# Side-chain replacements in a minibinder against ClpS

The binder covered a surface formed mainly by two helices of bacterial ClpS, the ATP-dependent Clp protease adapter protein. Hydrophobic side chains lay there among charged and polar ones. All structures and effects on binding described here were computed rather than measured.

Target sequence: MSVETSPLSPGVVEESDGKTHQSYLPLYKIIMWDDNVTTMEFVIRILINLFSKDYSTAEKLMYEIHLQGAGHVATLPLEQAEFKVEQVHTAAAMEEFPFTCTIEPA

Starting binder, 92 residues: DARDKRSFAWAFLFAVNDAYDRYGLPVTPEGNELFRASLRAILTGDPQAAAREFLRRFRRLYPGRSGREAARFLRREFRAAWRRVLRAARRR

The two are predicted to dock like this:
Amino acid sequence: MSVETSPLSPGVVEESDGKTHQSYLPLYKIIMWDDNVTTMEFVIRILINLFSKDYSTAEKLMYEIHLQGAGHVATLPLEQAEFKVEQVHTAAAMEEFPFTCTIEPA
Amino acid sequence: DARDKRSFAWAFLFAVNDAYDRYGLPVTPEGNELFRASLRAILTGDPQAAAREFLRRFRRLYPGRSGREAARFLRREFRAAWRRVLRAARRR
């Protein structure tokens, strides 16, 4: 077997970014929700610039959100997830879009 | 012009997020409030003054090496963003 049996192993798959030291922190999924007003361009812009997705991944996620009604775009510790949600809602408000994202325990 | 403020607000939002990610800055309630207050000031007042005040307060929140480097990065990004806004305004 391997050394990955640490009892404090995080459920970290998409958190290989620079936000280290989350091994002991509860994680939250960030979910984006479809609506009939928000443009595809806006969603792609948000995913690239706030969630560090490359264009191909952002486009796939955008279509997933549109076709499934919602999509899981990131998993982060609580404070980081709340900040990202605030950034998304602020950006949506600037364009008067009803675009919503939420967090839930991972 | 409200359009100019909105354009700068977008650039501000993206640059600040990029700085947190790039320099590994911890997210805190104080930083969140600074972000909110600064964005409101950009949209309702003088964008350049708001950005300068943001940088001043940001440095107090993040006094170490990462904070210095992030502030330097953000100053360059804000300057570049404002130049783009001014270029767009001339084309109108």
């Amino acid at each position: 077997m391997s050394v990955e049996t640490s009892p404090l192993s995080p459920g970290v798959v998409e958190e290989s970014d620079g936000k280290t030291h989350q091994s002991y922190l509860p994680l939250y999924k960030i979910i984006m929700w479809d609506d009939n007003v928000t443009t595809m361009e806006f969603v792609i812009r948000i995913l690239i610039n706030l969630f560090s997705k490359d264009y191909s991944t952002a486009e796939k996620l955008m279509y997933e959100i549109h076709l499934q009604g919602a999509g899981h775009v990131a998993t982060l510790p609580l404070e980081q997830a709340e900040f990202k949600v605030e950034q998304v809602h602020t950006a949506a408000a600037m364009e008067e879009f009803p675009f919503t994202c939420t967090i839930e325990p991972a | 012009d409200a359009r100019d403020k909105r354009s700068f607000a977008w650039a501000f939002l993206f640059a600040v997020n990029d700085a947190y990610d790039r320099y590994g800055l911890p997210v805190t309630p104080e930083g969140n409030e600074l972000f909110r207050a600064s964005l409101r000031a950009i949209l309702t007042g003088d964008p350049q003054a708001a950005a300068r005040e943001f940088l001043r307060r940001f440095r107090r929140l993040y006094p170490g090496r990462s904070g210095r480097e992030a502030a330097r990065f953000l100053r360059r990004e804000f300057r570049a963003a404002w130049r783009r806004v001014l270029r767009a305004a001339r084309r109108r």

The binder met this surface with helix 1 (including positions 6 to 21), a loop carrying V27, and helix 2 (including positions 29 to 43). Each variant was made from the best design so far, the incumbent, and compared with it. Replacements were carried forward only where stated.

## Y20D and N32M

In this variant, predicted binding was weaker than in the starting design. Binder Y20 had rested against target F83, whereas aspartate found no steady partner. M32 still touched that ring, but the binder shifted, possibly for want of the aromatic packing.

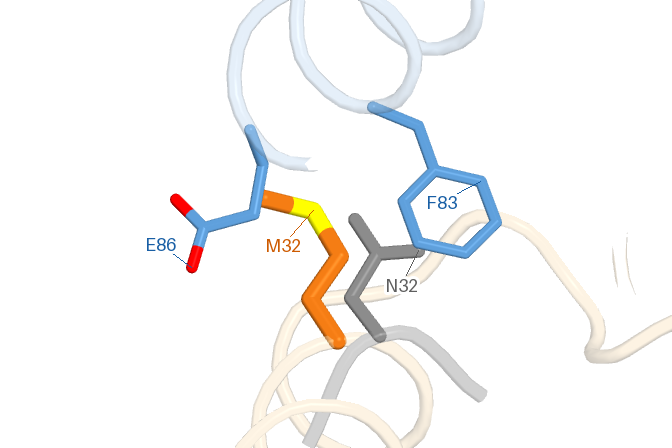
N32M near target F83 and E86, with the old side chain gray, the new one orange and target residues blue. Dashes in these pictures mark polar contacts in a single prediction; the text counts only contacts that most of the models share.

## F14Y and Y20D

This pair made a weaker predicted binder. Tyrosine at 14 kept target R45 and N49 but lost L50, and D20 again gave up target F83. Both replacements made hydrophobic contact sites more polar, so either could have been responsible.

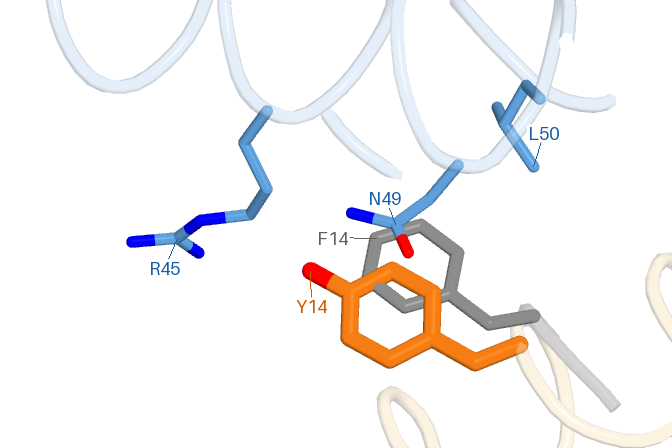
F14Y beside target R45, N49 and L50.

## R6A and V27L

Next to the incumbent, this variant was predicted to bind worse. Alanine could not make R6's hydrogen bond to the backbone of target M94. In the loop, leucine retained target Q80 and F83 but, despite its greater size, lost E79.

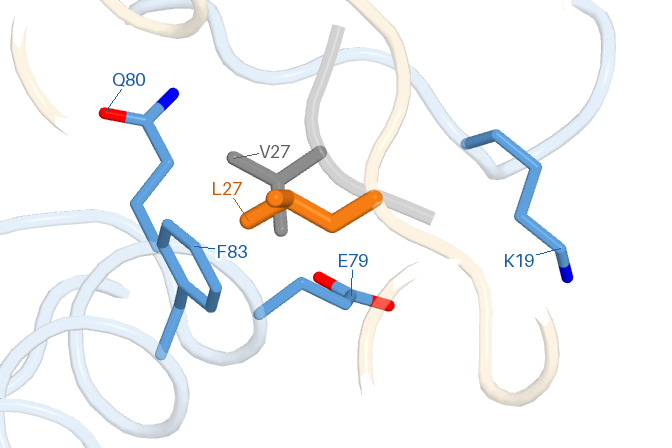
V27L with target E79, Q80 and F83.

## W10M and L13H

Introducing these replacements left predicted affinity about unchanged. Methionine kept W10's packing against target A91, M94 and E95 but lost F42, R45, I46 and the hydrogen bond to E95. Histidine preserved L13's contacts and added target Q87, hydrogen-bonding to its backbone. Gains and losses may have cancelled, and the incumbent stayed.

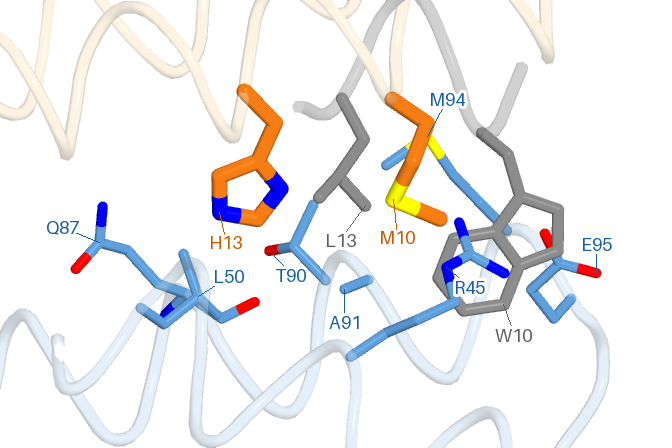
W10M and L13H among target R45, Q87, A91, M94 and E95.

## N17I and R36K

The modelled grip was far looser than before. Isoleucine still lay against target L50 and Q87 but lacked the amide that had hydrogen-bonded to K84 and the N49 backbone. Lysine, though positive like R36, lost the salt bridge to target E86 and only grazed T90.

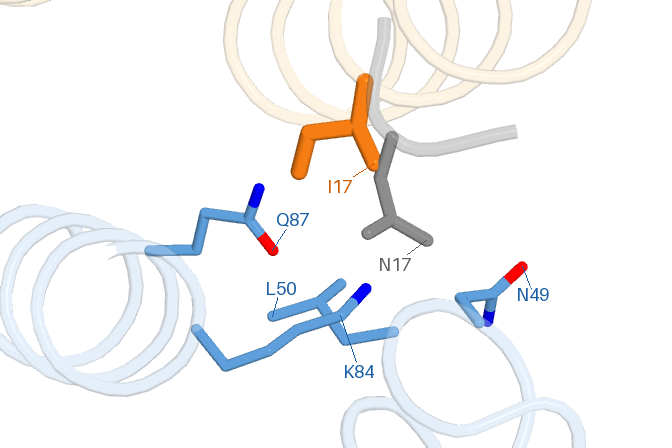
N17I beside target N49, L50, K84 and Q87.

## A9T and L13F

In this variant, predicted binding was stronger than in the incumbent, and both replacements were carried forward. Threonine settled against target M94, which alanine had hardly reached. Phenylalanine added target Q87 to leucine's contacts with L50, T90 and A91. The larger side chains plausibly filled the interface better. Elsewhere, binder R6 gained a salt bridge to target E95, while binder W10 lost target F42 and I46.

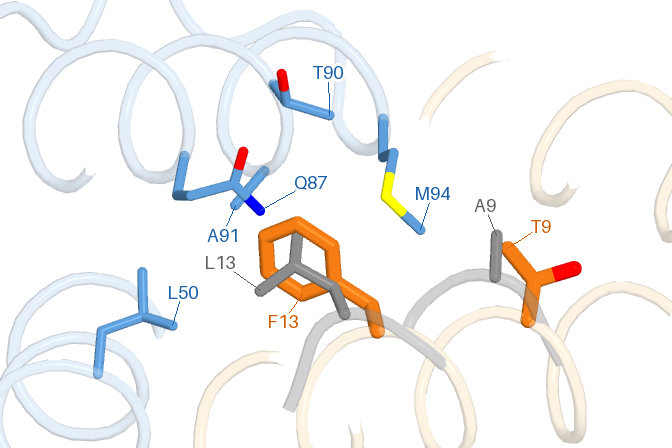
A9T and L13F with target L50, Q87, T90, A91 and M94.

## W10V and F14L

This pair made a far weaker predicted binder than the new incumbent. The two rings had together covered target R45, I46, N49, L50, A91, M94 and E95. Smaller aliphatic groups probably could not span that area, although no reliable binding arrangement emerged to show this.

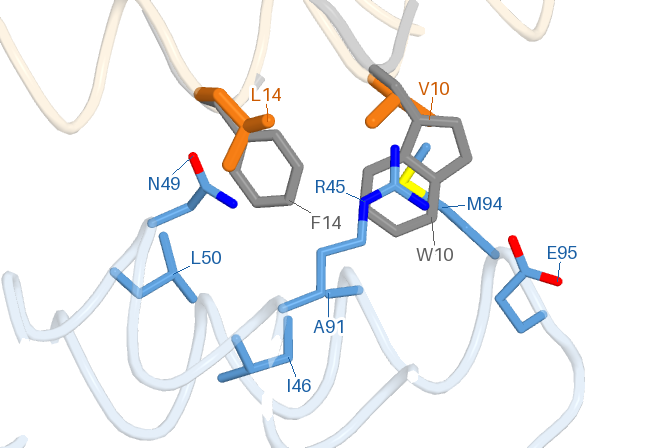
W10V and F14L, laid onto the earlier design's pose, near target R45, L50, M94 and E95.

## W10E and F14T

Compared with the incumbent, this variant was expected to bind worse. Glutamate formed a salt bridge with target R45 but sat near the like-charged E95. Threonine traded F14's packing for a hydrogen bond to the target's N49 backbone. The binder moved, and the new polar contacts apparently did not repay the loss of two rings.

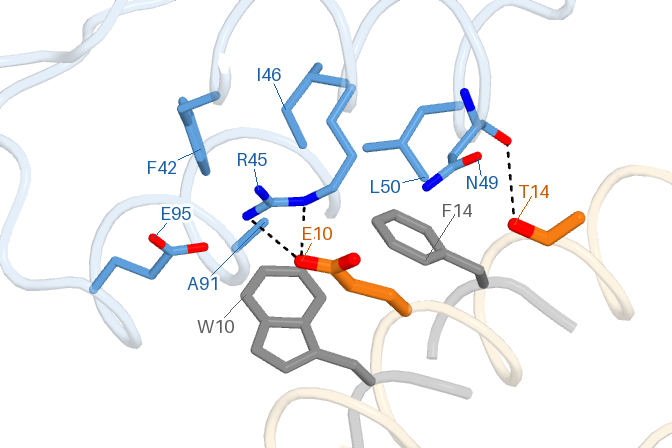
W10E and F14T among target R45, N49, L50 and E95.

## F13W and L39H

These replacements greatly decreased predicted affinity. Tryptophan reached target M94 but abandoned L50 and Q87, while histidine pressed more closely against target T90. The binder shifted and its Y20 left target F83, suggesting that the added bulk fitted poorly.

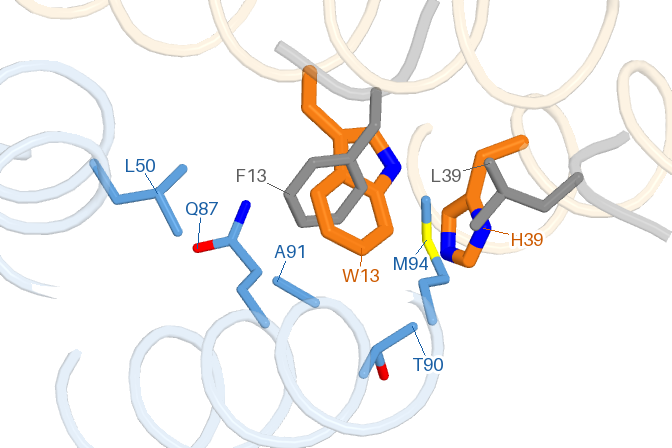
F13W and L39H with target L50, Q87, T90 and M94.

## R6K and W10M

The computed hold on ClpS was much looser. Binder R6 and W10 had both engaged target E95, and the variant could not be placed reliably. W10M had been tolerated alongside L13H, so its cost may have depended on its neighbours, or lysine may have done the damage.

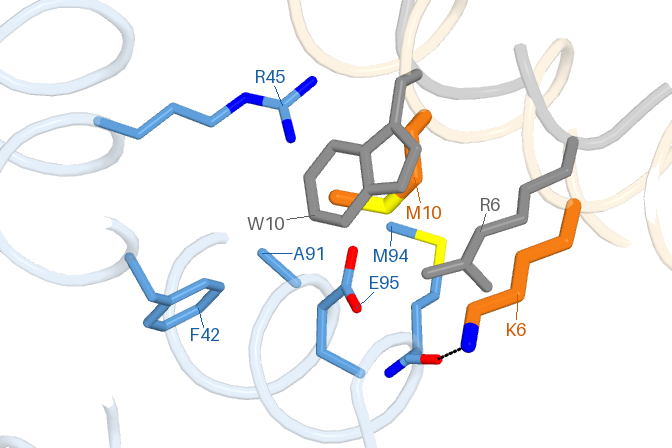
R6K and W10M near target R45, M94 and E95.

## D21E and P29R

Here the predicted association was far weaker than the incumbent's. Glutamate preserved D21's salt bridge with target K84, and position 29 had no lasting target contact before or after. The contacts did not explain the loss.

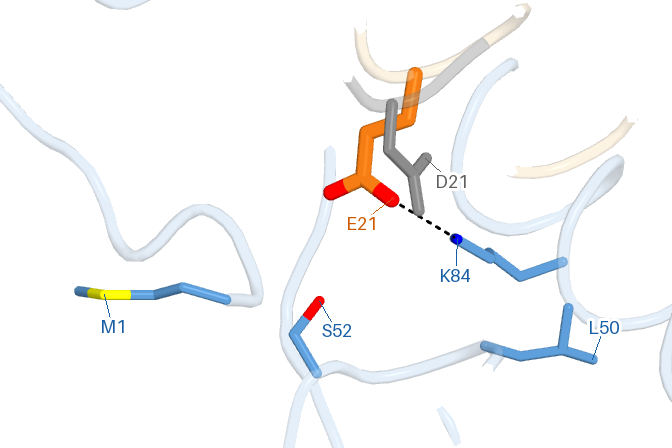
D21E beside target L50, S52 and K84.

## R6Y and L39E

This variant was a much weaker binder in the predictions. Tyrosine exchanged R6's salt bridge with target E95 for hydrogen bonds to E95 and the M94 backbone. E39, like leucine, only brushed target T90. Both changes made the binder more negative, perhaps a poor match for the glutamates on this target helix.

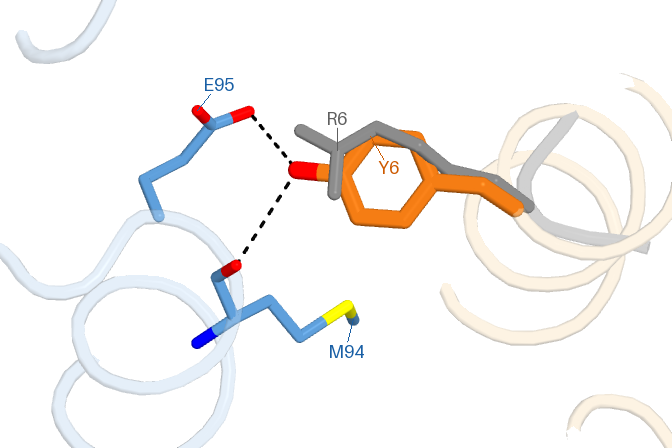
R6Y with target M94 and E95.

## W10V and D21S

Against the incumbent, this variant was predicted to bind far worse, and it had no dependable placement. Valine removed the broad ring that had stretched from target R45 to E95, and serine removed the charge that had paired with target K84.

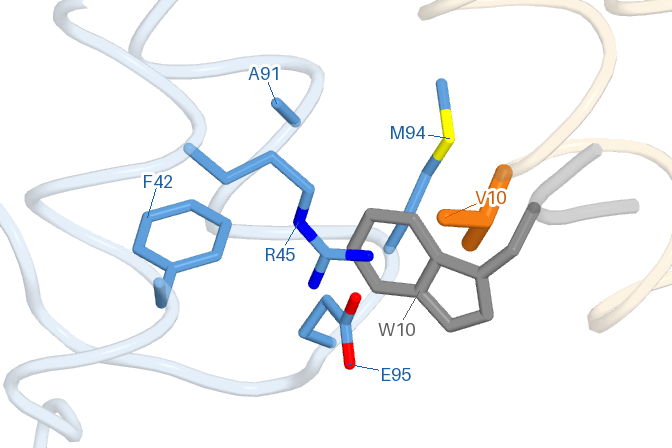
W10V near target R45, A91, M94 and E95.

## F13E and F14I

Introducing this pair sharply lowered computed affinity and left the binder's position uncertain. Both phenylalanines had leaned on target L50. A carboxylate in that hydrophobic setting was probably costly, and isoleucine offered less surface than the ring it replaced.

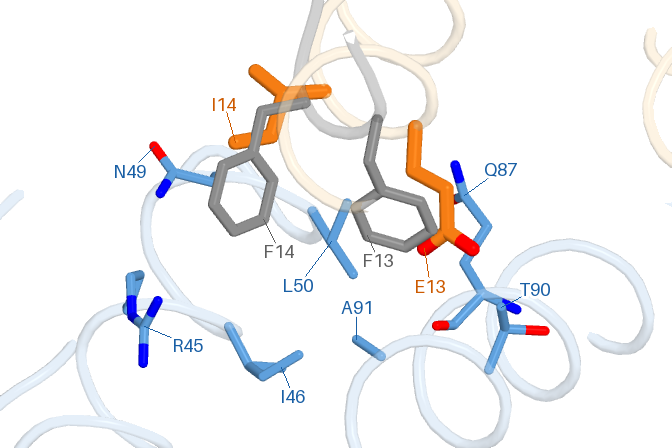
F13E and F14I among target I46, L50, Q87 and A91.

## N17M and V27I

The predicted grip loosened greatly. Methionine added packing against target F83 but gave up N17's hydrogen bond to target Q87, while isoleucine touched target F83 as valine had. Together with the N17I variant, this suggested that position 17 needed its polar group.

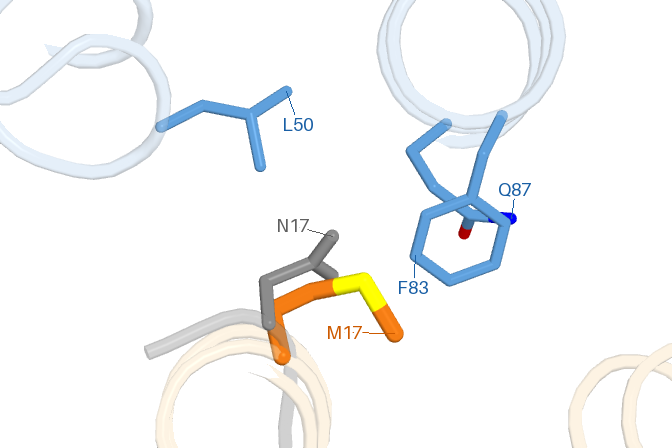
N17M with target L50, F83 and Q87.

## R6H and D21S

In this variant, modelled binding was far weaker than in the incumbent. Histidine made only a hydrogen bond to target E95, and serine lost target K84 altogether. Helix 1 thus lost a salt bridge near each end, a likely reason for the decline.

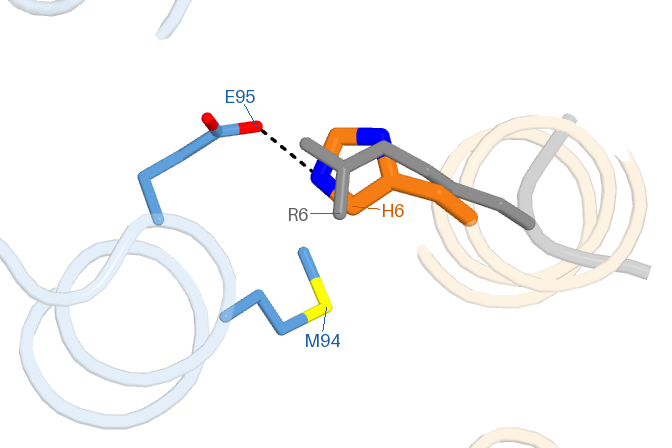
R6H beside target M94 and E95.

## W10A and F35N

These replacements gave a far weaker predicted binder, with no trustworthy bound structure. Alanine stripped away W10's wide contact surface, and asparagine replaced the helix 2 ring that had lain against target F83 and Q87. Both helices presumably lost packing at once.

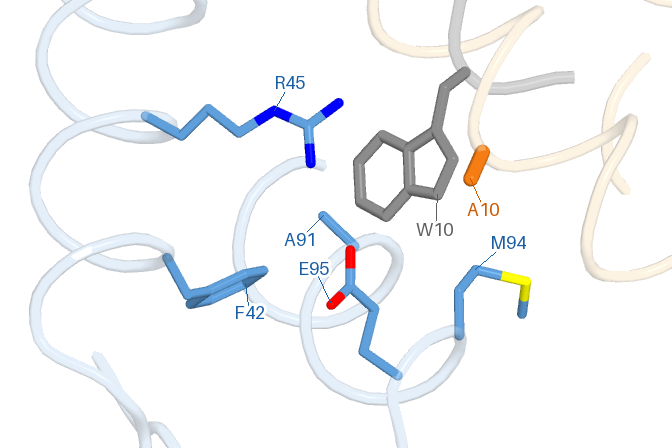
W10A near target R45, A91, M94 and E95.

## F14T and L39E

Relative to the incumbent, this variant was computed to bind worse. Threonine hydrogen-bonded to target N49, and glutamate to target T90. However, F14's packing disappeared, the binder shifted, and its R6 lost the salt bridge to target E95. The added hydrogen bonds seemed insufficient compensation.

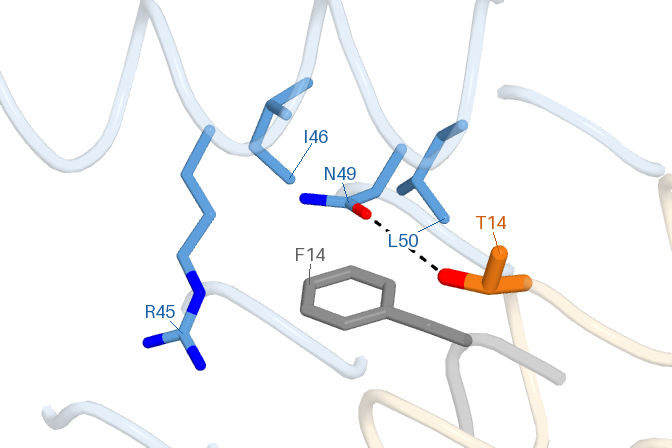
F14T with target R45, I46, N49 and L50.

## F13L and N32R

Introducing these replacements increased predicted affinity, and both were kept. Position 13 returned to leucine, giving up target Q87. Arginine retained N32's contact with target F83 and added salt bridges to E82 and E86. Binder N17 also regained its hydrogen bonds to target K84 and the N49 backbone. The new charge pairing was a plausible source of the gain, though neither replacement was tested alone.

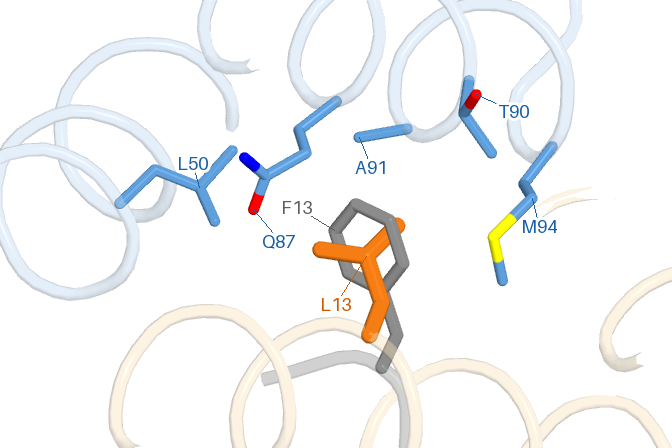
F13L among target L50, Q87, T90 and A91.

## The best design and what ClpS favored

The best design overall was: DARDKRSFTWAFLFAVNDAYDRYGLPVTPEGRELFRASLRAILTGDPQAAAREFLRRFRRLYPGRSGREAARFLRREFRAAWRRVLRAARRR

It differed from the start only by A9T and N32R, and was predicted to bind far better.

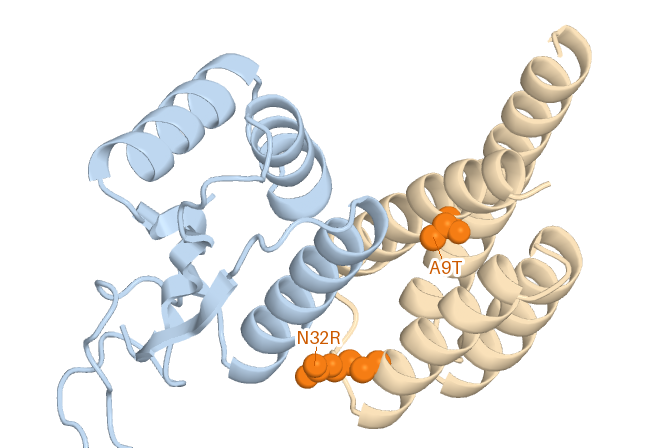
The whole final complex, with the target pale blue, the binder pale orange and side chains that differ from the start as orange spheres.

Because replacements came in pairs, the preferences of single positions remained inferences. The predictions favored a hydrophobic center on binder helix 1: W10 spanning both target helices, F14 against target R45, N49 and L50, and leucine or phenylalanine at 13, with T9 alongside on target M94. Binder Y20, V27 and F35 enclosed target F83.

Around this packing, the predictions favored a hydrogen-bonding asparagine at binder position 17 and complementary charges: R6 for target E95, D21 for target K84, R32 for target E82 and E86, and R36 for target E86. They disfavored variants with small residues at 10 or 14, tryptophan or glutamate at 13, hydrophobic residues at 17, or acidic ones at 20 or 39. Even the charge-preserving replacements at 6, 21 and 36 appeared only in much poorer variants, so the favored choices there remained arginine, aspartate and arginine.